A tyrosine on a helix of the target, a thioredoxin family protein, marks this binding site, with a proline one turn away and several arginines and lysines nearby. The binder is a 70-residue minibinder.

Target sequence: MQSIDPVEFEQIVTKTKNSKLIILDIYHDRCESCKQIEPVMEELKNDLSGNPNISFLKYDLSNPLTIYKSRKIAKELDLENLYKAQRYSGVVLFIDNNSKQVIDTLIAEYDITRYRKVIEERFKNLNS

Starting binder: NKLSEKDKEELLKRAEKLLEKYKNNKEIIEMVEGGIDQVEAAAKGESDFDAERLYDLFDQMEKIVEKLAQ

A model of the two together, with the target as the first chain:
Amino acid sequence: MQSIDPVEFEQIVTKTKNSKLIILDIYHDRCESCKQIEPVMEELKNDLSGNPNISFLKYDLSNPLTIYKSRKIAKELDLENLYKAQRYSGVVLFIDNNSKQVIDTLIAEYDITRYRKVIEERFKNLNS
Amino acid sequence: NKLSEKDKEELLKRAEKLLEKYKNNKEIIEMVEGGIDQVEAAAKGESDFDAERLYDLFDQMEKIVEKLAQ
């Protein structure tokens, strides 16, 4: 079995553990809405790369190896039960890292301004 | 929409065979558990994976674990 790159694994886990808001992209390679969300996620990641309180994860359901790798990361972050409950791709979850609860969801949403609005509102509440 | 009971039983039977054969391999067990979770979600009608996709997933999984066992 090809294991995940140990350096990449540690970087994702460390960044996420130190964040307050987790943005989780539930994805697979045959999902049309996922492909439309992908450029939105890349732009958000670039825009927010300097913010240590916001992290990005992908639950990649494309094949057994991507599922395994995604769930291995989730286990280290105490998100395994949340991942087990996920049913649909093309969904982006906003997670309070302290409580591990989903605090907002965007479904097949392609307008980056909707994402920025949710991030603004939810991140403000987490810092209060 | 909903995975049939026949397909659920067949896929879970395939999963059980892998769990028994590889019971001492934690990585393989975790991979198979991921597959079980997908089957159970589809059986509840709570997944965008259909039967064909799930059989493909299990075909891939069985090939991966056989290669790892060599």
């Amino acid at each position: 079995m090809q294991s995940i790159d140990p350096v990449e694994f540690e970087q994702i886990v460390t960044k996420t553990k130190n964040s307050k808001l987790i943005i989780l992209d539930i994805y697979h390679d045959r999902c049309e809405s996922c492909k439309q969300i992908e450029p939105v996620m890349e732009e958000l990641k670039n825009d927010l790369s300097g913010n240590p309180n916001i992290s990005f994860l992908k639950y990649d359901l494309s094949n057994p190896l991507t599922i395994y790798k995604s769930r291995k990361i989730a286990k280290e972050l105490d998100l395994e039960n949340l991942y087990k409950a996920q049913r649909y791709s093309g969904v982006v979850l906003f997670i309070d890292n302290n409580s591990k609860q989903v605090i907002d969801t965007l479904i097949a949403e392609y307008d980056i301004t909707r994402y920025r609005k949710v991030i603004e509102e939810r991140f403000k509440n987490l810092n209060s | 929409n909903k995975l049939s009971e026949k397909d659920k039983e067949e896929l879970l039977k395939r999963a059980e065979k892998l769990l028994e054969k590889y019971k001492n391999n934690k990585e393989i067990i975790e991979m198979v558990e991921g597959g079980i979770d997908q089957v159970e979600a589809a059986a509840k009608g709570e997944s965008d994976f259909d039967a064909e996709r799930l059989y493909d997933l299990f075909d891939q999984m069985e090939k991966i674990v056989e290669k790892l066992a060599q």

The structures and binding outcomes here are predictions, with no affinity measurements behind them. Each candidate makes one edit to the template, the best design so far.

Should R53Y, in binder helix 3, be considered a downgrade from the starting template?

Result: No, a predicted upgrade. Arg53 forms a salt bridge with target Asp29 and hydrogen bonds with His28 and the Ser62 backbone, but sits near the target's positive Arg30. Tyr53 gives up Asp29 and His28, rests against Arg30 and hydrogen-bonds to the backbone of target Leu61 and Ser62. Relief of charge repulsion probably contributes. R53Y is carried forward.

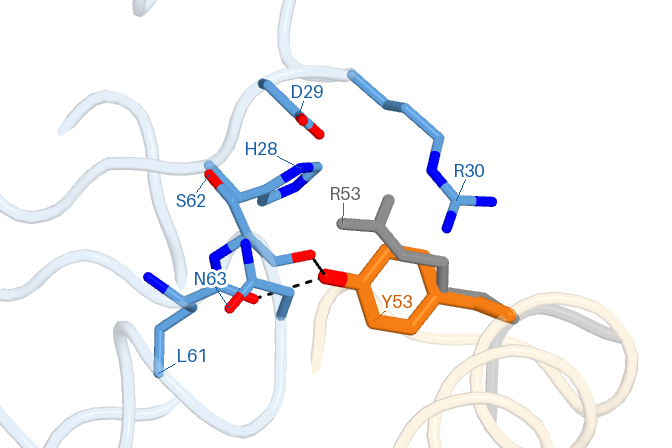
R53Y is shown with the old side chain gray, the new one orange, and target residues including His28, Arg30 and Ser62 blue. Each close-up shows one of several predicted models, with close polar atoms joined by dashes; the text goes by what most predictions agree on, which may be fewer bonds.

Does E30T, in helix 2, impair binding?

Result: Yes, predicted binding is greatly impaired. Both side chains touch target Tyr68, but the short, neutral threonine loses the salt bridge to target Lys72, which suggests that the charge matters.

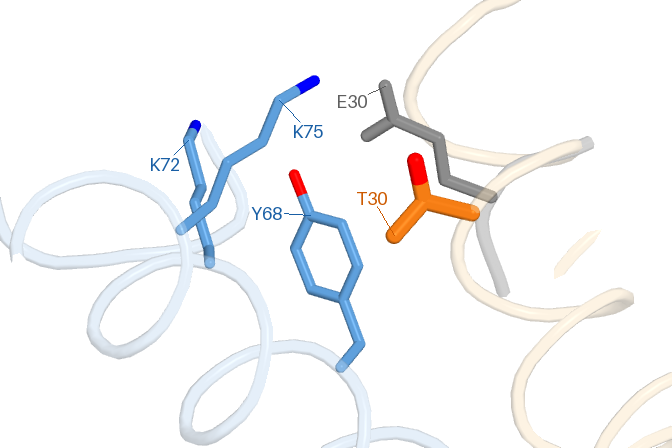
E30T is shown with target Tyr68, Lys72 and Lys75.

How should M31I, in helix 2, rank against the template?

Result: Above it in predicted binding. Met31 touches target Pro64 and Tyr68, while Ile31 keeps only Tyr68. Elsewhere, binder Asp37 gains a salt bridge to target Arg87, and binder Gln38 and Ile64 meet target Ile67 and Leu65, respectively. The shorter, branched side chain may let the helices settle better. M31I joins the template.

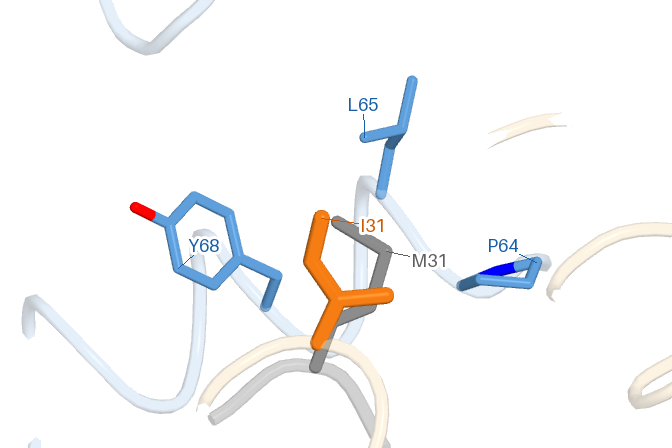
M31I is shown with target Pro64, Leu65 and Tyr68.

Briefly: I31V and binding?

Result: No appreciable effect is predicted. Valine, also branched but one carbon smaller, still meets target Tyr68, so that carbon seems dispensable. The template keeps Ile31.

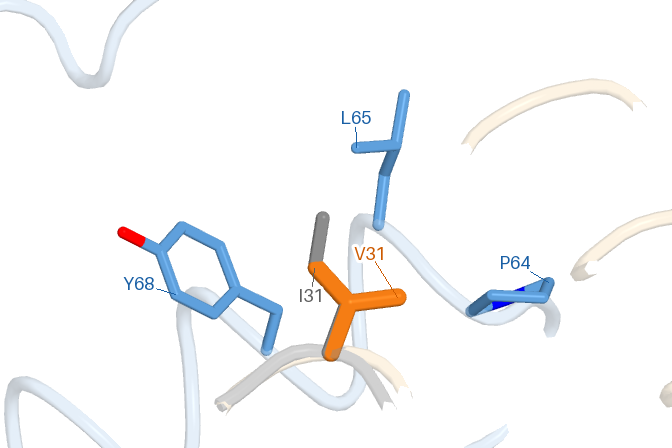
I31V is shown with target Pro64, Leu65 and Tyr68.

How does E46Y, in the loop between helices 2 and 3, fare against the template?

Result: About equally, as modelled. Glu46 only grazes target Arg87 and Tyr88. Tyr46 leans on target Ala85 and forms a backbone-to-backbone hydrogen bond with Arg87, while binder Glu33 gains a salt bridge to target Arg71. The added contacts bring no clear benefit, and the edit is left behind.

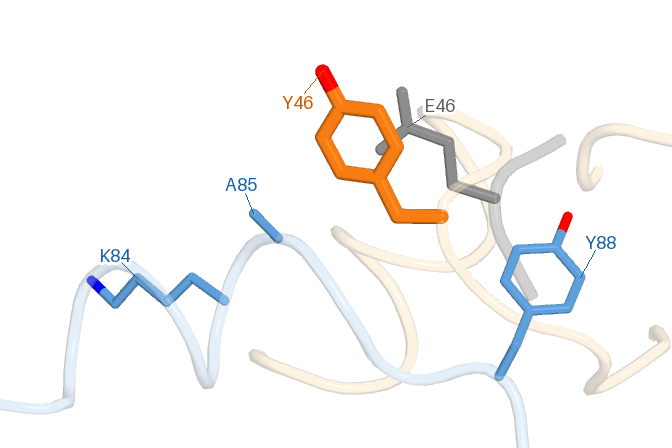
E46Y is shown with target Lys84, Ala85 and Tyr88.

Is E33K, in helix 2, a downgrade from the template?

Result: Yes, a large predicted downgrade. Glu33 lies at the edge of contact with target Arg71, and Lys33 finds no steady partner. The salt bridges from binder Glu30 and Asp37 to target Lys72 and Arg87 also disappear. Charges act at a distance, so this positive surface probably repels the lysine.

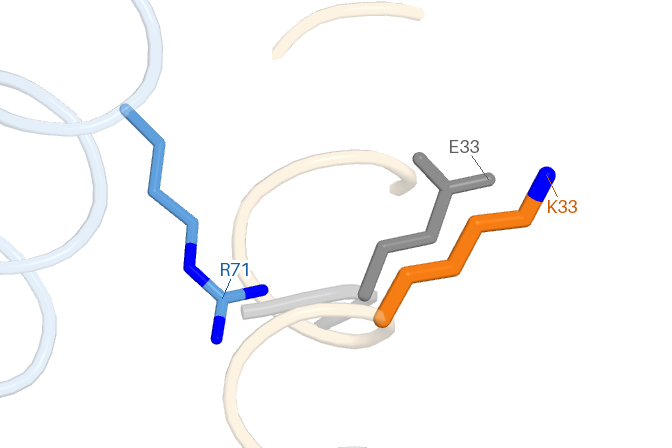
E33K is shown with target Arg71.

Does G34A, in helix 2, impair binding?

Result: Yes, computed binding is impaired. Gly34 skims target Ile67 and Arg71. Alanine makes fuller contact with Ile67, but binder Leu57 loses that residue, binder Gln60 leaves target Pro64, and binder Asp37 loses its bridge to target Arg87. Even a methyl group may wedge these close surfaces apart.

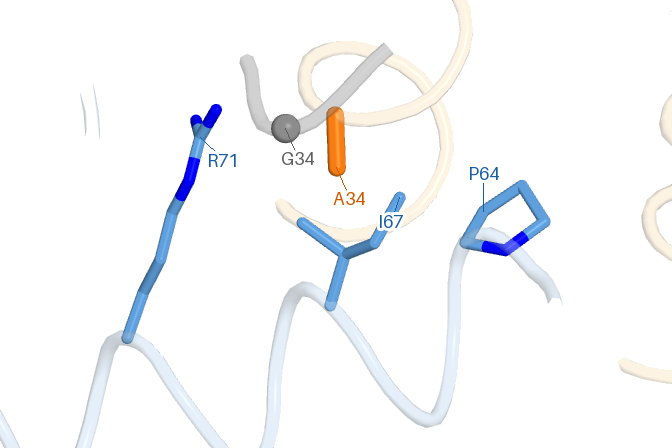
G34A is shown with target Pro64, Ile67 and Arg71.

Where should the loop edit E46K rank?

Result: Level with the template in predicted binding. Lysine brushes target Arg87 and Tyr88 as lightly as glutamate does, suggesting that charge matters little here. Glu46 stays.

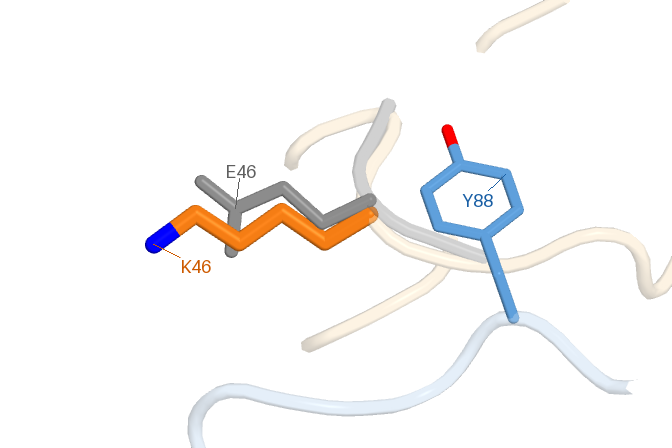
E46K is shown with target Tyr88.

In short, what does E46R do to binding?

Result: Essentially nothing, by prediction. Arginine extends the loop residue's faint contacts from target Arg87 and Tyr88 to Lys84 and Ala85, and binder Gln38 gains a hydrogen bond to target Tyr83. The position still appears peripheral, and the template is unchanged.

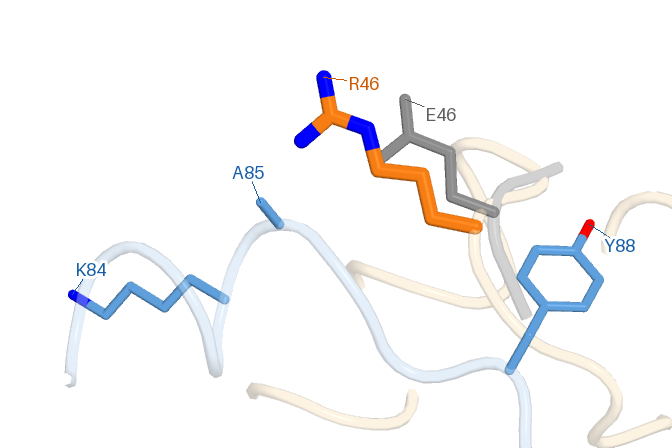
E46R is shown with target Lys84, Ala85 and Tyr88.

How does the candidate with E27L, in helix 2, fare?

Result: It is predicted to fare about equally. Glutamate and leucine both lie against target Tyr68, so glutamate's carbon stem may already supply the contact needed. Glu27 is retained.

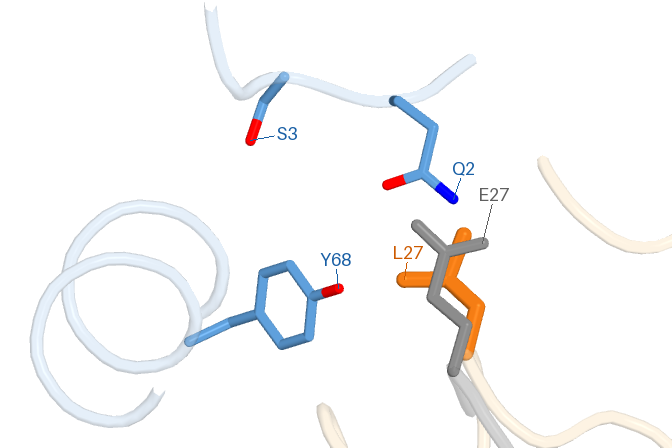
E27L is shown with target Gln2, Ser3 and Tyr68.

Should the loop edit F49E count as a downgrade?

Result: Yes, a predicted downgrade. The Phe49 ring nestles against target His28 and Leu61, whereas glutamate scarcely reaches Leu61. Binder Tyr53 also loses its hydrogen bond to the target's Ser62 backbone. The ring probably both covers this patch and steadies its neighbour.

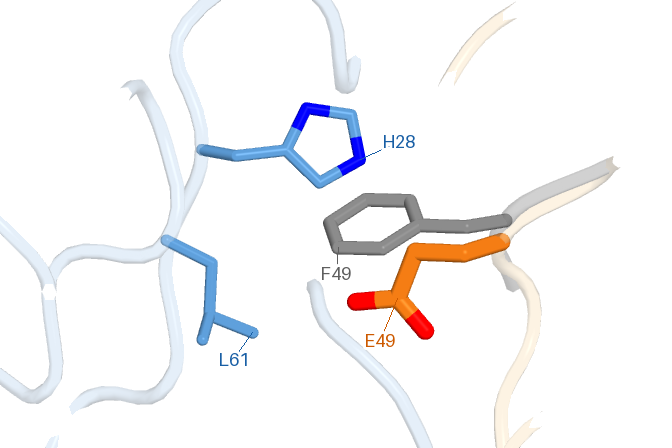
F49E is shown with target His28 and Leu61.

Does L57M, in helix 3, impair binding?

Result: No, modelled binding is left intact. Methionine keeps leucine's contacts with target Asn63 and Pro64 but loses Ile67. Salt bridges from binder Glu30 to target Lys72 and binder Asp37 to target Arg87 vanish, as does binder Gly45's backbone hydrogen bond to target Tyr88. New contacts may compensate: binder Ile31 reaches Pro64 and binder Glu46 pairs with Arg87. Leu57 stays.

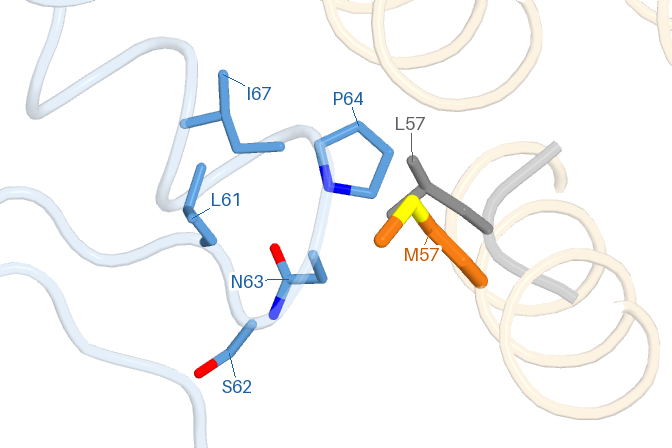
L57M is shown with target residues including Asn63, Pro64 and Ile67.

How should E30L rank against the template?

Result: Far below it in predicted binding. In this template, binder Glu30 bridges to both Lys72 and Lys75 of the target. Leucine preserves the contact with target Tyr68 but can pair with neither lysine. As with threonine, the missing negative charge is the likely cause.

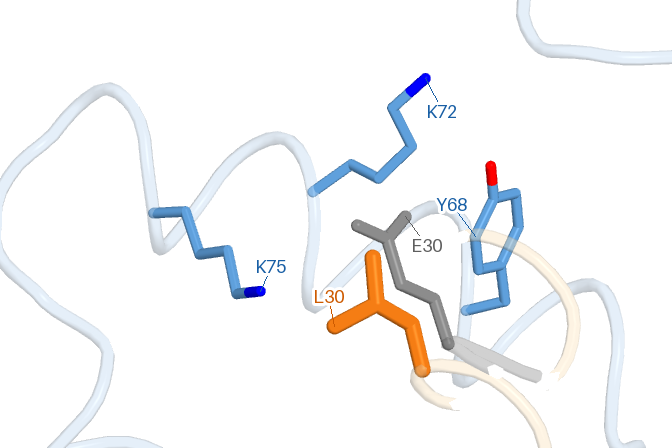
E30L is shown with target Tyr68, Lys72 and Lys75.

Briefly: E33R and binding?

Result: It sharply impairs predicted binding. Arginine loses glutamate's glancing contact with target Arg71 and makes no lasting replacement. Binder Glu30 and Asp37 again lose their bridges to target Lys72 and Arg87. Two positive side chains behaving alike strengthen the case for repulsion.

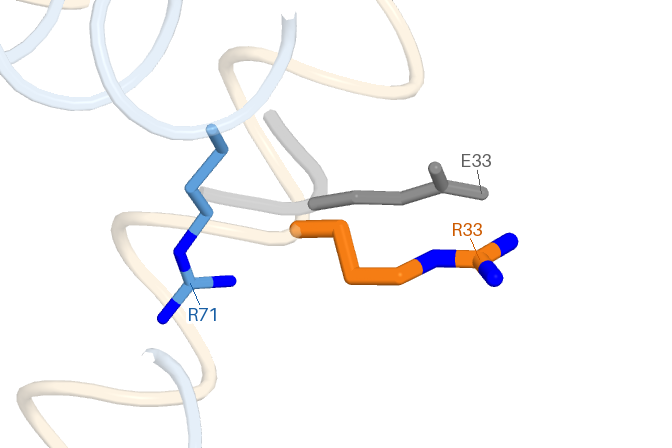
E33R is shown with target Arg71.

How does Y53F fare compared with the template?

Result: About equally in computed binding. Without the hydroxyl, the hydrogen bonds to the backbone of target Leu61 and Ser62 disappear, but the ring stays against target Arg30 and also meets His28. The earlier gain therefore seems to come from replacing arginine with a neutral ring more than from those bonds. Tyr53 remains.

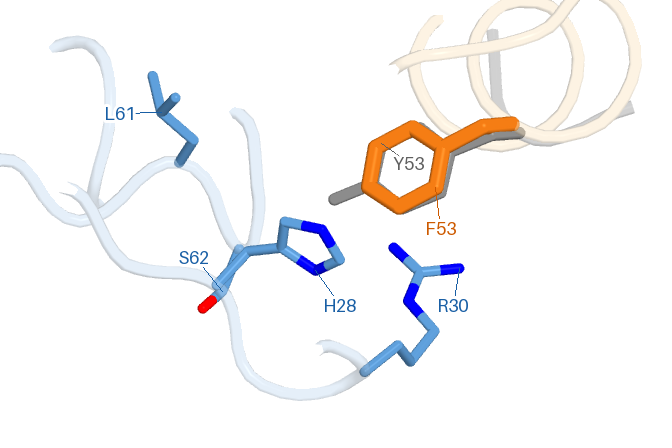
Y53F is shown with target His28, Arg30, Leu61 and Ser62.

Is M61F, in helix 3, a downgrade?

Result: Yes, a large one is predicted. Both side chains contact target Pro64. Binder Ile31 gains target Pro64 and Leu65, while binder Glu30, Asp37 and Gly45 lose the same polar links as with L57M. That candidate holds level, so the contacts alone do not explain this drop. The bulky, rigid ring may fit poorly.

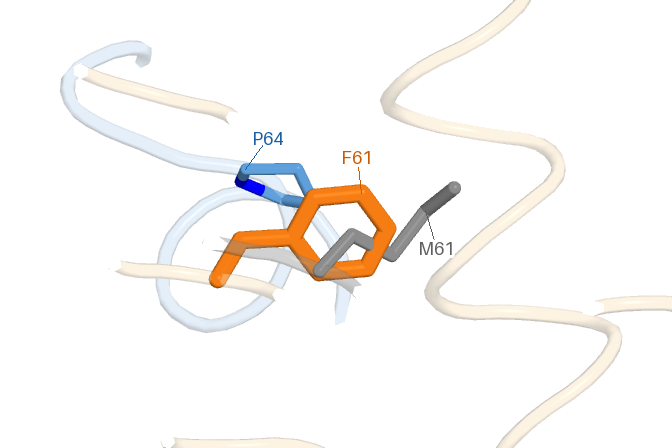
M61F is shown with target Pro64.

Does the loop edit E46S impair binding?

Result: No, binding is expected to stay about the same. Serine, like glutamate, makes only marginal contact with target Arg87 and Tyr88, so there seems little to lose. The edit is not adopted.

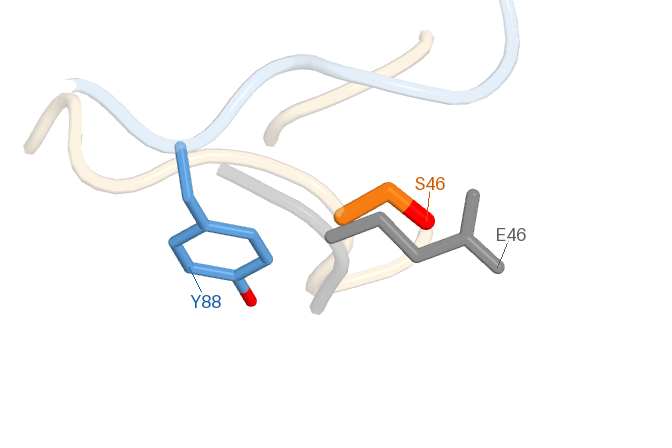
E46S is shown with target Tyr88.

The best design overall carries R53Y and M31I. Its interface is modelled with confidence, and it is predicted to bind far better than the starting binder.

Final binder: NKLSEKDKEELLKRAEKLLEKYKNNKEIIEIVEGGIDQVEAAAKGESDFDAEYLYDLFDQMEKIVEKLAQ

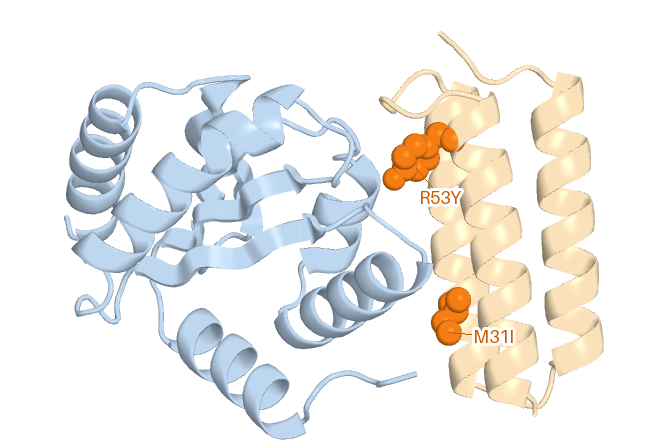
The final complex is shown with the target pale blue, the binder pale orange, and the side chains changed by R53Y and M31I as orange spheres.

What does this target want from a binder?

Along binder helix 2, the predictions favor acidic side chains facing the target's positive ones: Glu30 at Lys72 and Lys75, Glu33 near Arg71, and Asp37, never itself edited, at Arg71 and Arg87. They also favor a compact, branched isoleucine or valine at position 31 against target Tyr68, and glycine at 34. Around target His28, Arg30 and Leu61, they favor neutral rings, with phenylalanine at binder position 49 and tyrosine or phenylalanine at 53. Over target Pro64, leucine or methionine suits binder position 57, and methionine suits 61.

Binder position 46 tolerates every replacement tried, and 27 accepts leucine. The predictions argue against removing the negative charge at 30, placing a positive one at 33 or 53, enlarging Gly34, trading the ring at 49 for an acid, or putting phenylalanine at 61.